Nanobody recognition of a molybdopterin synthase sulfur carrier subunit

A protein surface that mixes hydrocarbon with charge poses a double problem: a binder has to cover the nonpolar side chains while leaving the polar groups either hydrated or paired. The largely helical site examined here, on the molybdopterin synthase sulfur carrier subunit from an Actinomycetes bacterium, is of this kind, with leucine, isoleucine, proline and methionine lying among glutamates and small polar residues. All structures and effects on binding are computed, and none has been tested by experiment.

Target sequence: MQQVQVHLFAGARATSSDVIEVSPGTLTSVLEQCIAKYPSLSQAIPQCAYLVNGLTCGDMEQEISAGSRVDVLPRFAGGA

Starting nanobody (VHH) sequence: EVQLVESGGGLVQAGGSLRLSCVASGIPSLSSVMAWYRQPPGNERDWVATIFKDELYYADSVKGRFTVSRDNAKNTLYLQMNSLEPEDTATYYCWDLRGNIWGQGTLVTVSS

Predicted complex (target, then binder):
Amino acid sequence: MQQVQVHLFAGARATSSDVIEVSPGTLTSVLEQCIAKYPSLSQAIPQCAYLVNGLTCGDMEQEISAGSRVDVLPRFAGGA
Amino acid sequence: EVQLVESGGGLVQAGGSLRLSCVASGIPSLSSVMAWYRQPPGNERDWVATIFKDELYYADSVKGRFTVSRDNAKNTLYLQMNSLEPEDTATYYCWDLRGNIWGQGTLVTVSS
């Protein structure tokens, strides 16, 4: 596995896939590649949080190495 | 620090037009992905449109009426809103992927 694996939360499964493989790059580049494959993700991505190899990542310029896992998680509000 | 400032909102009659601006500061260039969202009073924030490089994507409810553009020299994203309807009443927000940030919003009120 020489790519970056991007794992989507179940609610983001408006795409046809739960996992997207993309080329290494910045977190921004990783997300751009996901949107290029599944444009509908642009609807959800602004409301998501990211884990890189299990750790919260707020730095969109962080380099994501080959073989890394990125988790795309929703920001859930508590129930009303 | 990255900041986004929306402007151009106001009161407009149904069928009218407005152009919103989102000026980015604290970054040398706009991200390849930017979006417009809106939050109607008392409701959740809804996706309106996305620009990805040169590709434009719109929610079905605004397609054909709204146009996104940007001016990289001014670090500004635009939303041209035509044929406005009362249902378009909302606070409009821009979002930038690279900064992963939202603006403070600009209120658009469409009267019938």

Residues are numbered sequentially along each chain, without an antibody scheme. In the starting model, the binder's CDR1 loop meets target Glu32 and Ile35, while CDR2 lies against Ile35, Ala36, Pro39 and Ser42. CDR3 reaches target Thr28, Leu31, Ile45, Pro46, Met60 and Glu61, and the framework contacts Gln43 and Pro46. Each variant is made from, and compared with, the best design so far, called the template.

S31N+V33L is predicted to strengthen binding greatly. In CDR1, Val33 touches only target Ile35, whereas the longer Leu33 also packs against Glu32 and forms a backbone hydrogen bond to it. Binder Ser32 and Tyr37 lose hydrogen bonds to target Glu32 and Gln43, respectively, while framework Tyr37 and Trp47 gain packing on Ser42 and Arg45 gains a backbone hydrogen bond to Gln43. Position 31 has no lasting contact either way, so leucine is the likelier cause, although it is not tested alone. This variant becomes the template.

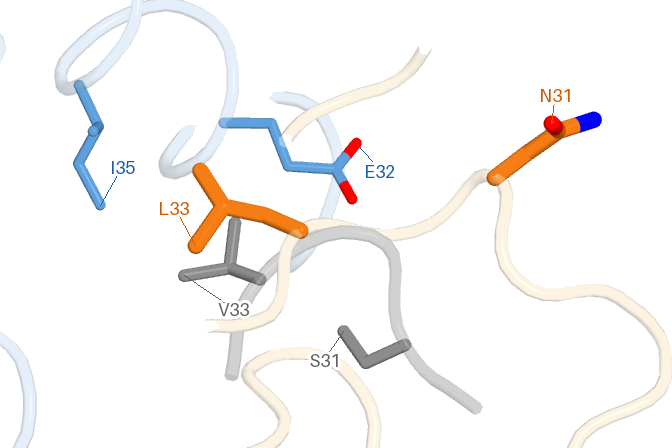
V33L and S31N are shown with old side chains in gray, new ones in orange, and target Glu32 and Ile35 in blue. Each close-up shows one of several predicted models, with close polar atoms joined by dashes; some don't hold up in repeat predictions, and the text doesn't count them.

E55D leaves predicted binding essentially unchanged. The mutation shortens an acidic CDR2 side chain while keeping its charge, and neither form holds a contact with the target. The template is retained.

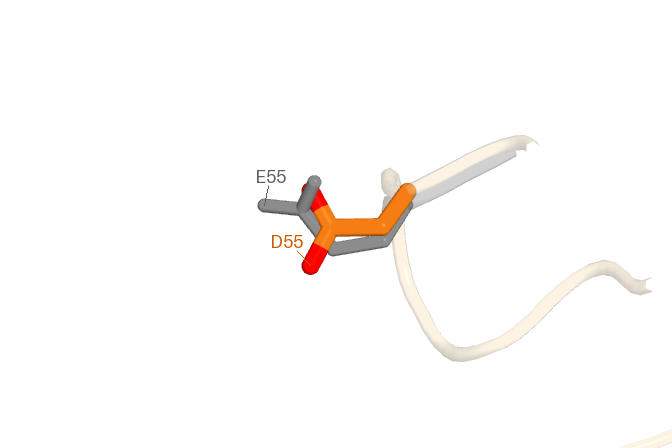
E55D is shown with no target residue near enough to draw.

L33I+W95Y+N100D is computed to be highly unfavorable and is not kept. In the template, Leu33 covers target Glu32 and Ile35, while CDR3 residues Trp95 and Asn100 rest on Ile45 and Pro46 and on Met60, respectively. The variant cannot be placed reliably, so its contacts are unknown. Branching nearer the backbone, a smaller ring and a new negative charge could each contribute.

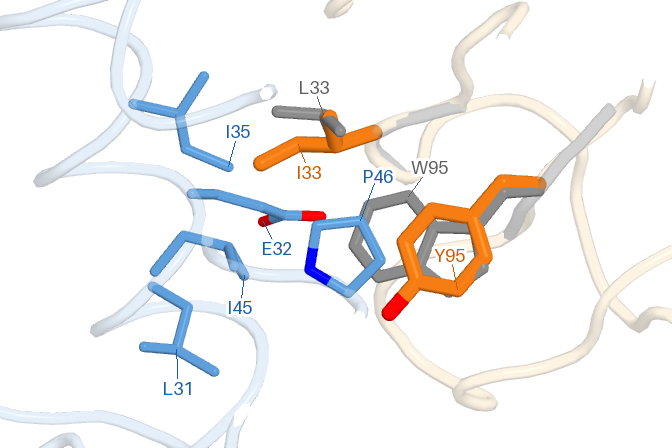
L33I and W95Y are overlaid on the template pose beside target Leu31, Glu32, Ile35, Ile45 and Pro46.

F52L is predicted to strengthen binding and is carried forward. Both the template's phenylalanine and the new leucine pack against target Glu32 from CDR2. Elsewhere, binder Trp95 loses its contact with target Ile45, and Asn100 its packing on Met60. A smaller aliphatic group may fit more easily beside the glutamate, but the contacts alone do not explain the gain.

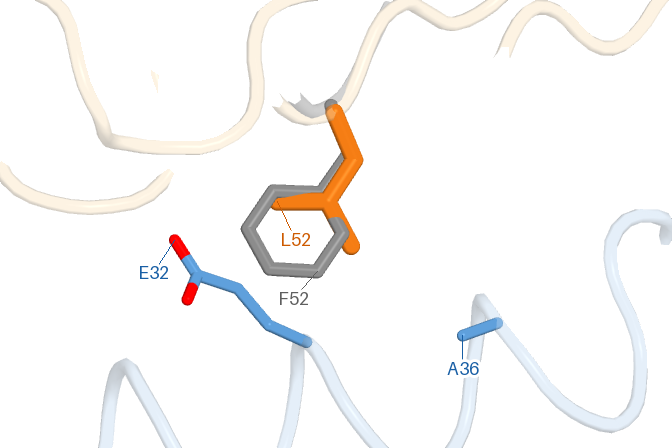
F52L is shown with target Glu32 and Ala36.

For W95K+L97I+R98T, the prediction is much weaker binding, and the template stands. Its Trp95 lies on target Pro46, its Leu97 fits among Thr28, Leu31, Glu32 and Met60, and its Arg98 forms a salt bridge with Glu61. No dependable complex emerges for the variant. Lysine offers no flat ring to the proline, isoleucine changes the packing shape, and threonine cannot form an ion pair, so all three are plausible liabilities.

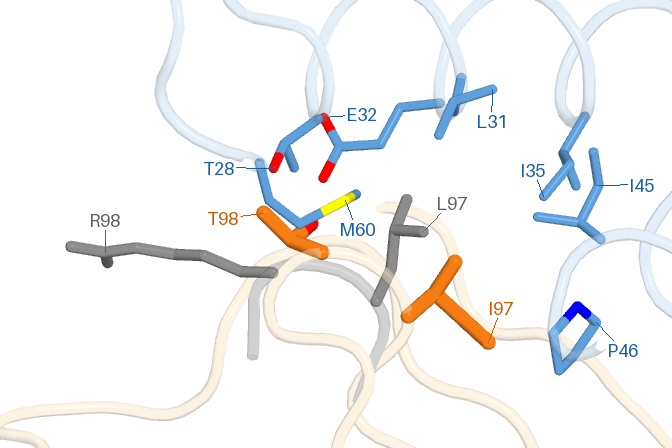
L97I and R98T are overlaid on the template pose near target residues including Thr28, Leu31, Glu32 and Met60.

L33F+L97I is predicted to weaken binding sharply and is dropped. Phe33 keeps the leucine's contacts and also reaches target Ser42, while Ile97 retains Leu31 and Met60 but loses Thr28 and Glu32. Gains elsewhere, including a hydrogen bond from binder Asn100 to target Arg75, do not compensate. Either crowding at position 33 or poorer coverage at 97 could be responsible.

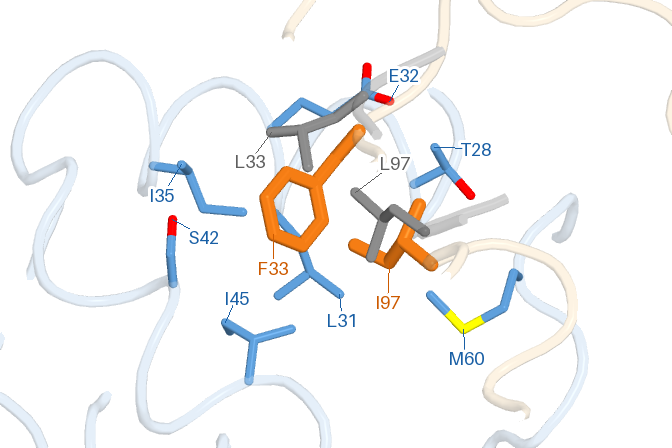
L97I and L33F are shown with target Thr28, Leu31, Glu32, Ile35, Ser42, Ile45 and Met60.

L33H is computed to be strongly unfavorable, so leucine stays. The template's packing on target Glu32 and Ile35 gives way to a model with no well-defined binding position. As a single mutation, this isolates the sensitivity of binder position 33. A rigid, polar imidazole is probably a poor substitute for leucine against the hydrocarbon of Ile35.

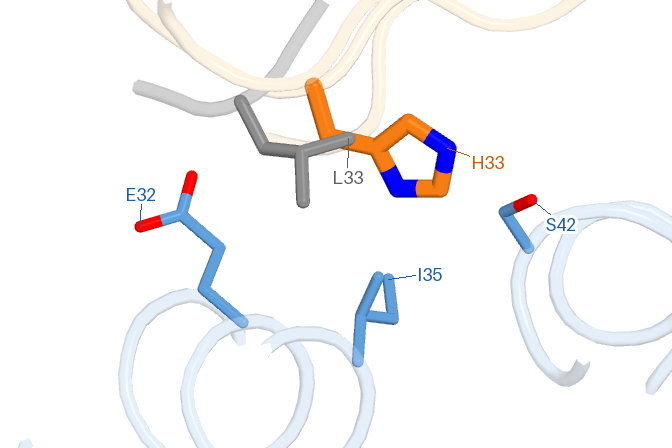
L33H is shown with target Glu32, Ile35 and Ser42.

S29L is predicted to weaken binding and is not adopted. Neither residue at this CDR1 position engages the target consistently. However, binder Leu33 loses its backbone hydrogen bond to target Glu32, even as Trp95 regains contact with Ile45. This suggests an indirect effect through the shape or placement of the loop.

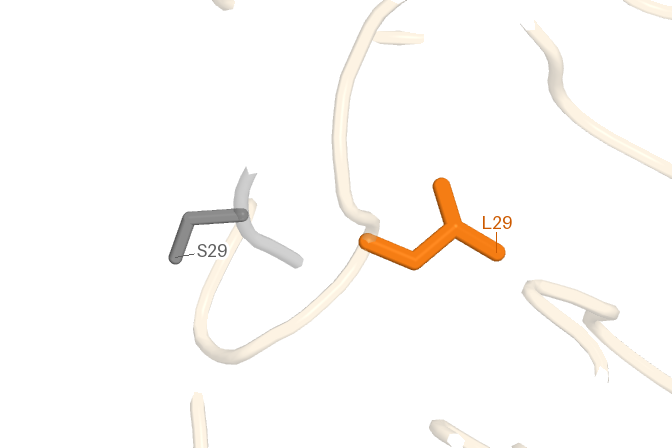
S29L is shown with the template binder overlaid on the new pose and no target residue in range.

S32Q+L52F+L97Y carries a large computed penalty and is set aside. In the template, Ser32 grazes target Glu32, and Leu52 and Leu97 both pack on it. All three side chains grow, and the variant has no trustworthy bound arrangement. Crowding around the glutamate is a reasonable inference, and L52F also reverses a favorable mutation.

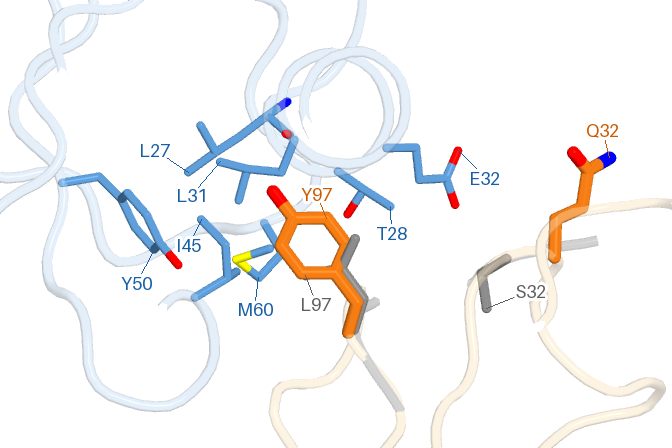
L97Y and S32Q are overlaid on the template pose near target residues including Thr28, Leu31, Glu32 and Met60.

With S32T+E55V+Y57R, binding is predicted to weaken greatly, leaving the template in place. Thr32 gains a hydrogen bond to target Glu32, and Val55 gives up a faint contact with Ala36. Arg57 packs on target Pro39 as the tyrosine does, adds a hydrogen bond to its backbone and reaches Ser40. Although some packing is gained elsewhere, binder Leu33 stops packing on Glu32, and Tyr37 loses both its hydrogen bond and its packing at Ser42. The new polar contacts may come at the expense of more useful ones.

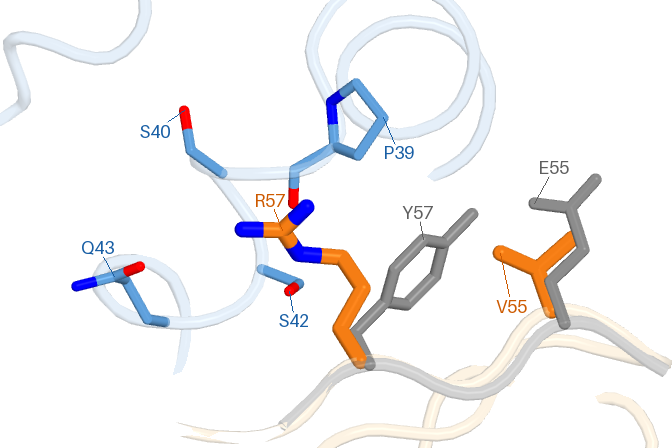
Y57R and E55V are shown with target Pro39, Ser40, Ser42 and Gln43, the template binder overlaid on the new pose.

P28T+L30G+D54E is computed to be about neutral and is not carried forward. Binder positions 28 and 30 in CDR1 and 54 in CDR2 make no persistent target contact before or after, which may explain why even removing a proline and adding a glycine has little net effect.

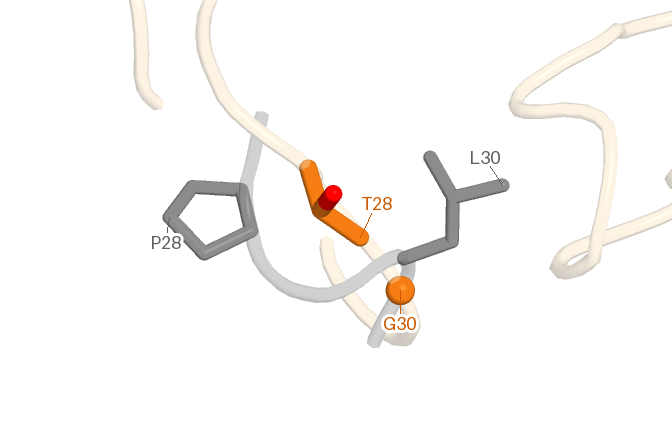
P28T and L30G are shown with no target residue close by.

L97V+R98L+N100W is predicted to weaken binding severely and is discarded. The variant's placement is uncertain, so only the template offers clues. Valine has less reach than Leu97 across target Thr28, Leu31, Glu32 and Met60, and Leu98 cannot pair with the charge of Glu61. Trp100 adds bulk where asparagine only brushes target Pro46 and Arg75.

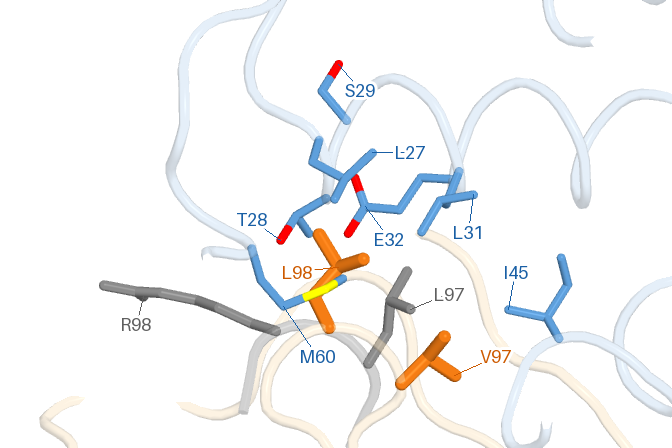
L97V and R98L are overlaid on the template pose near target residues including Thr28, Leu31, Glu32 and Met60.

L33A+L97V+N100L is computed to be very unfavorable, with no reliable binding geometry, and the template is kept. The variant trims both binder leucines that cover the target helix from Thr28 to Ile35, probably leaving nonpolar surface poorly packed. A more hydrophobic residue at binder position 100, on the fringe of target Pro46 and Arg75, does not rescue it.

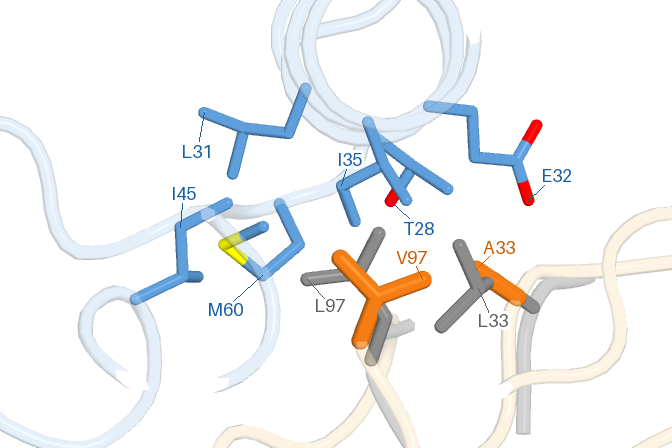
L97V and L33A are shown with target Thr28, Leu31, Glu32, Ile35, Ile45 and Met60.

L52H+Y57T+L97K is expected to weaken binding greatly and is not retained. No clear complex is obtained. Histidine replaces the leucine against target Glu32, threonine removes the ring that covers Pro39, and lysine brings a charge to the position facing Leu31 and Met60. Loss of nonpolar packing is a likely common cause, but the separate effects are unresolved.

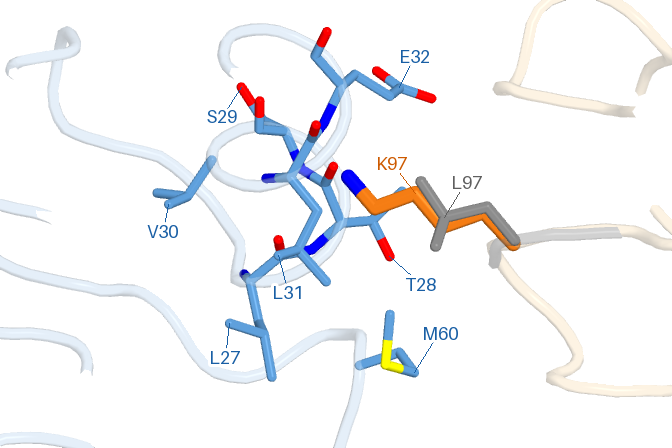
L97K is overlaid on the template pose beside target Leu27 through Glu32 and Met60.

The L33Y+Y57S+L97I variant is computed to be strongly unfavorable and is dropped. Tyr33 preserves the leucine's contacts, reaches target Ile45 and hydrogen bonds to Ser42. However, Ile97 loses target Thr28 and Met60, and neither Ser57 nor framework Trp47 now packs on Pro39. As with phenylalanine, extra contacts from an aromatic residue at position 33 accompany a poorer result, although both variants also contain L97I.

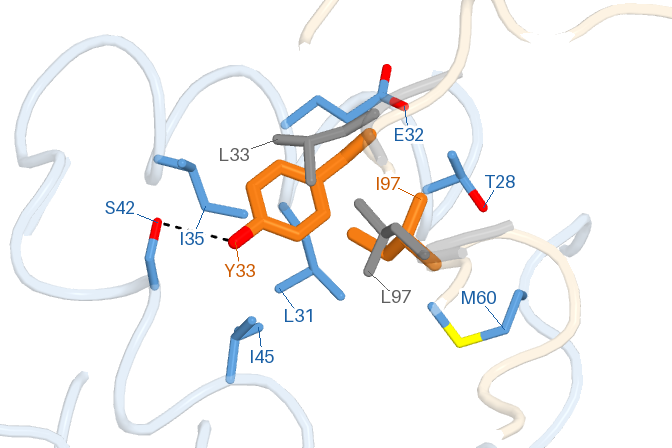
L97I and L33Y are shown with target Thr28, Leu31, Glu32, Ile35, Ser42, Ile45 and Met60.

E55Y+W95I+R98L is predicted to weaken binding by a wide margin, so the template stays. The variant cannot be positioned with confidence. Binder Glu55 only skims target Ala36, which makes the CDR3 mutations the likelier causes: one removes the indole lying on target Pro46, and the other the positive charge paired with Glu61.

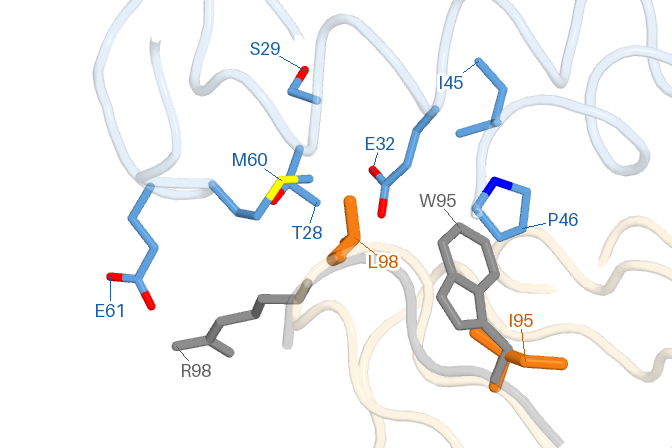
R98L and W95I are overlaid on the template pose near target residues including Thr28, Ile45, Pro46 and Glu61.

P28T+S32G+G99H is computed to be favorable and becomes the template. Binder Gly32, like the serine, makes only marginal contact with target Glu32, and positions 28 and 99 have no stable target contact in either form. The contacts therefore do not explain the improvement. Each mutation adds or removes a glycine or proline, so altered backbone preferences in CDR1 or CDR3 are a possibility.

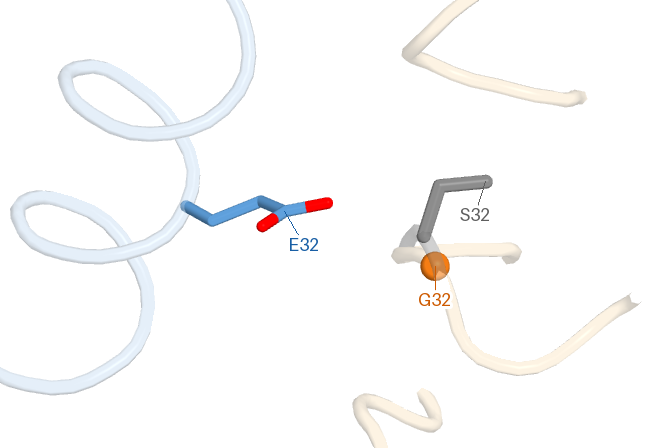
S32G is shown with target Glu32.

D54E makes no appreciable difference to predicted binding and is not adopted. Lengthening this acidic CDR2 side chain leaves it without a regular partner on the target, consistent with the earlier neutral variant containing it.

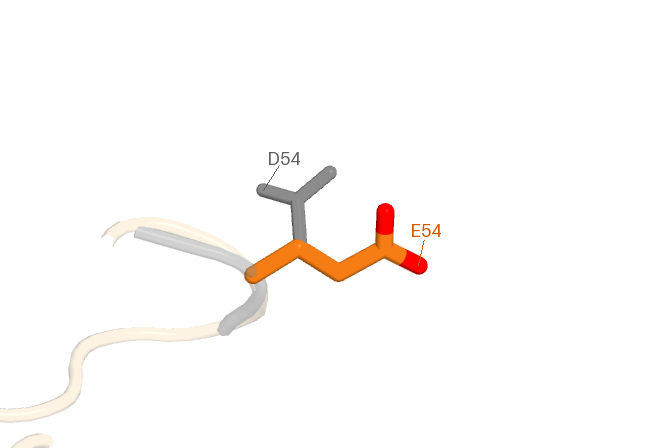
D54E is shown with no target residue within drawing distance.

L56T is computed to be roughly neutral, and the template is unchanged. Neither the nonpolar leucine nor the smaller, polar threonine maintains a target contact from this CDR2 position, which probably accounts for the tolerance.

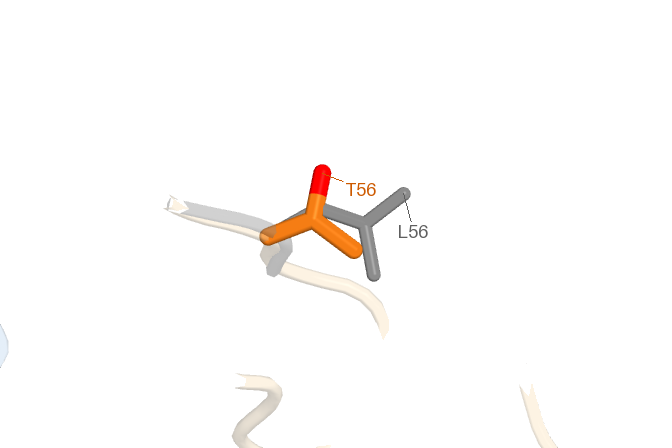
L56T is shown with no target residue nearby.

The best design overall is the last template, P28T+S31N+S32G+V33L+F52L+G99H relative to the start. It is predicted to bind far more strongly than the starting nanobody, and its interface is modeled with confidence.

Final sequence: EVQLVESGGGLVQAGGSLRLSCVASGITSLNGLMAWYRQPPGNERDWVATILKDELYYADSVKGRFTVSRDNAKNTLYLQMNSLEPEDTATYYCWDLRHNIWGQGTLVTVSS

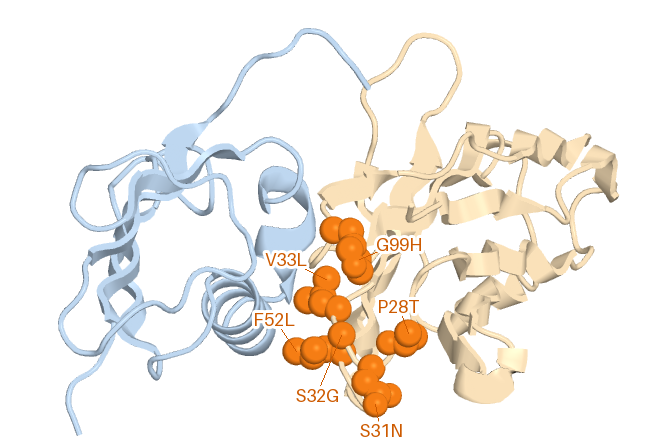
The final complex is shown with the target in pale blue, the binder in pale orange and side chains that differ from the start as orange spheres.

The predictions favor a binder that presents medium-sized aliphatic side chains around target Glu32: Leu33 extending to Ile35, Leu52 on the glutamate itself, and Leu97 also covering Thr28, Leu31 and Met60. Single mutations support leucine over histidine at position 33 and over phenylalanine at 52. Beyond these, the models favor aromatic rings on the target's prolines, with Tyr57 on Pro39 and Trp95 on Pro46, and a positive Arg98 paired with Glu61. Every variant altering binder position 57, 95, 97 or 98 is computed to be much worse, although each carries other mutations too. The framework, which is never mutated, completes the interface: Tyr37, Trp47 and Trp102 add packing on the prolines, while Tyr37, Arg45 and Trp47, together with CDR2 Thr50, hydrogen bond to target Ser42 or Gln43.

The predictions argue against shrinking, enlarging or adding polarity to the binder's three leucines, removing the rings over the prolines, or giving up the salt bridge. Added contacts are no assurance of improvement when existing ones are lost. The mutations tried singly at binder positions 54 to 56 are tolerated without benefit. Other loop residues with little or no target contact can still matter in either direction, as the unfavorable S29L and the favorable P28T+S32G+G99H indicate.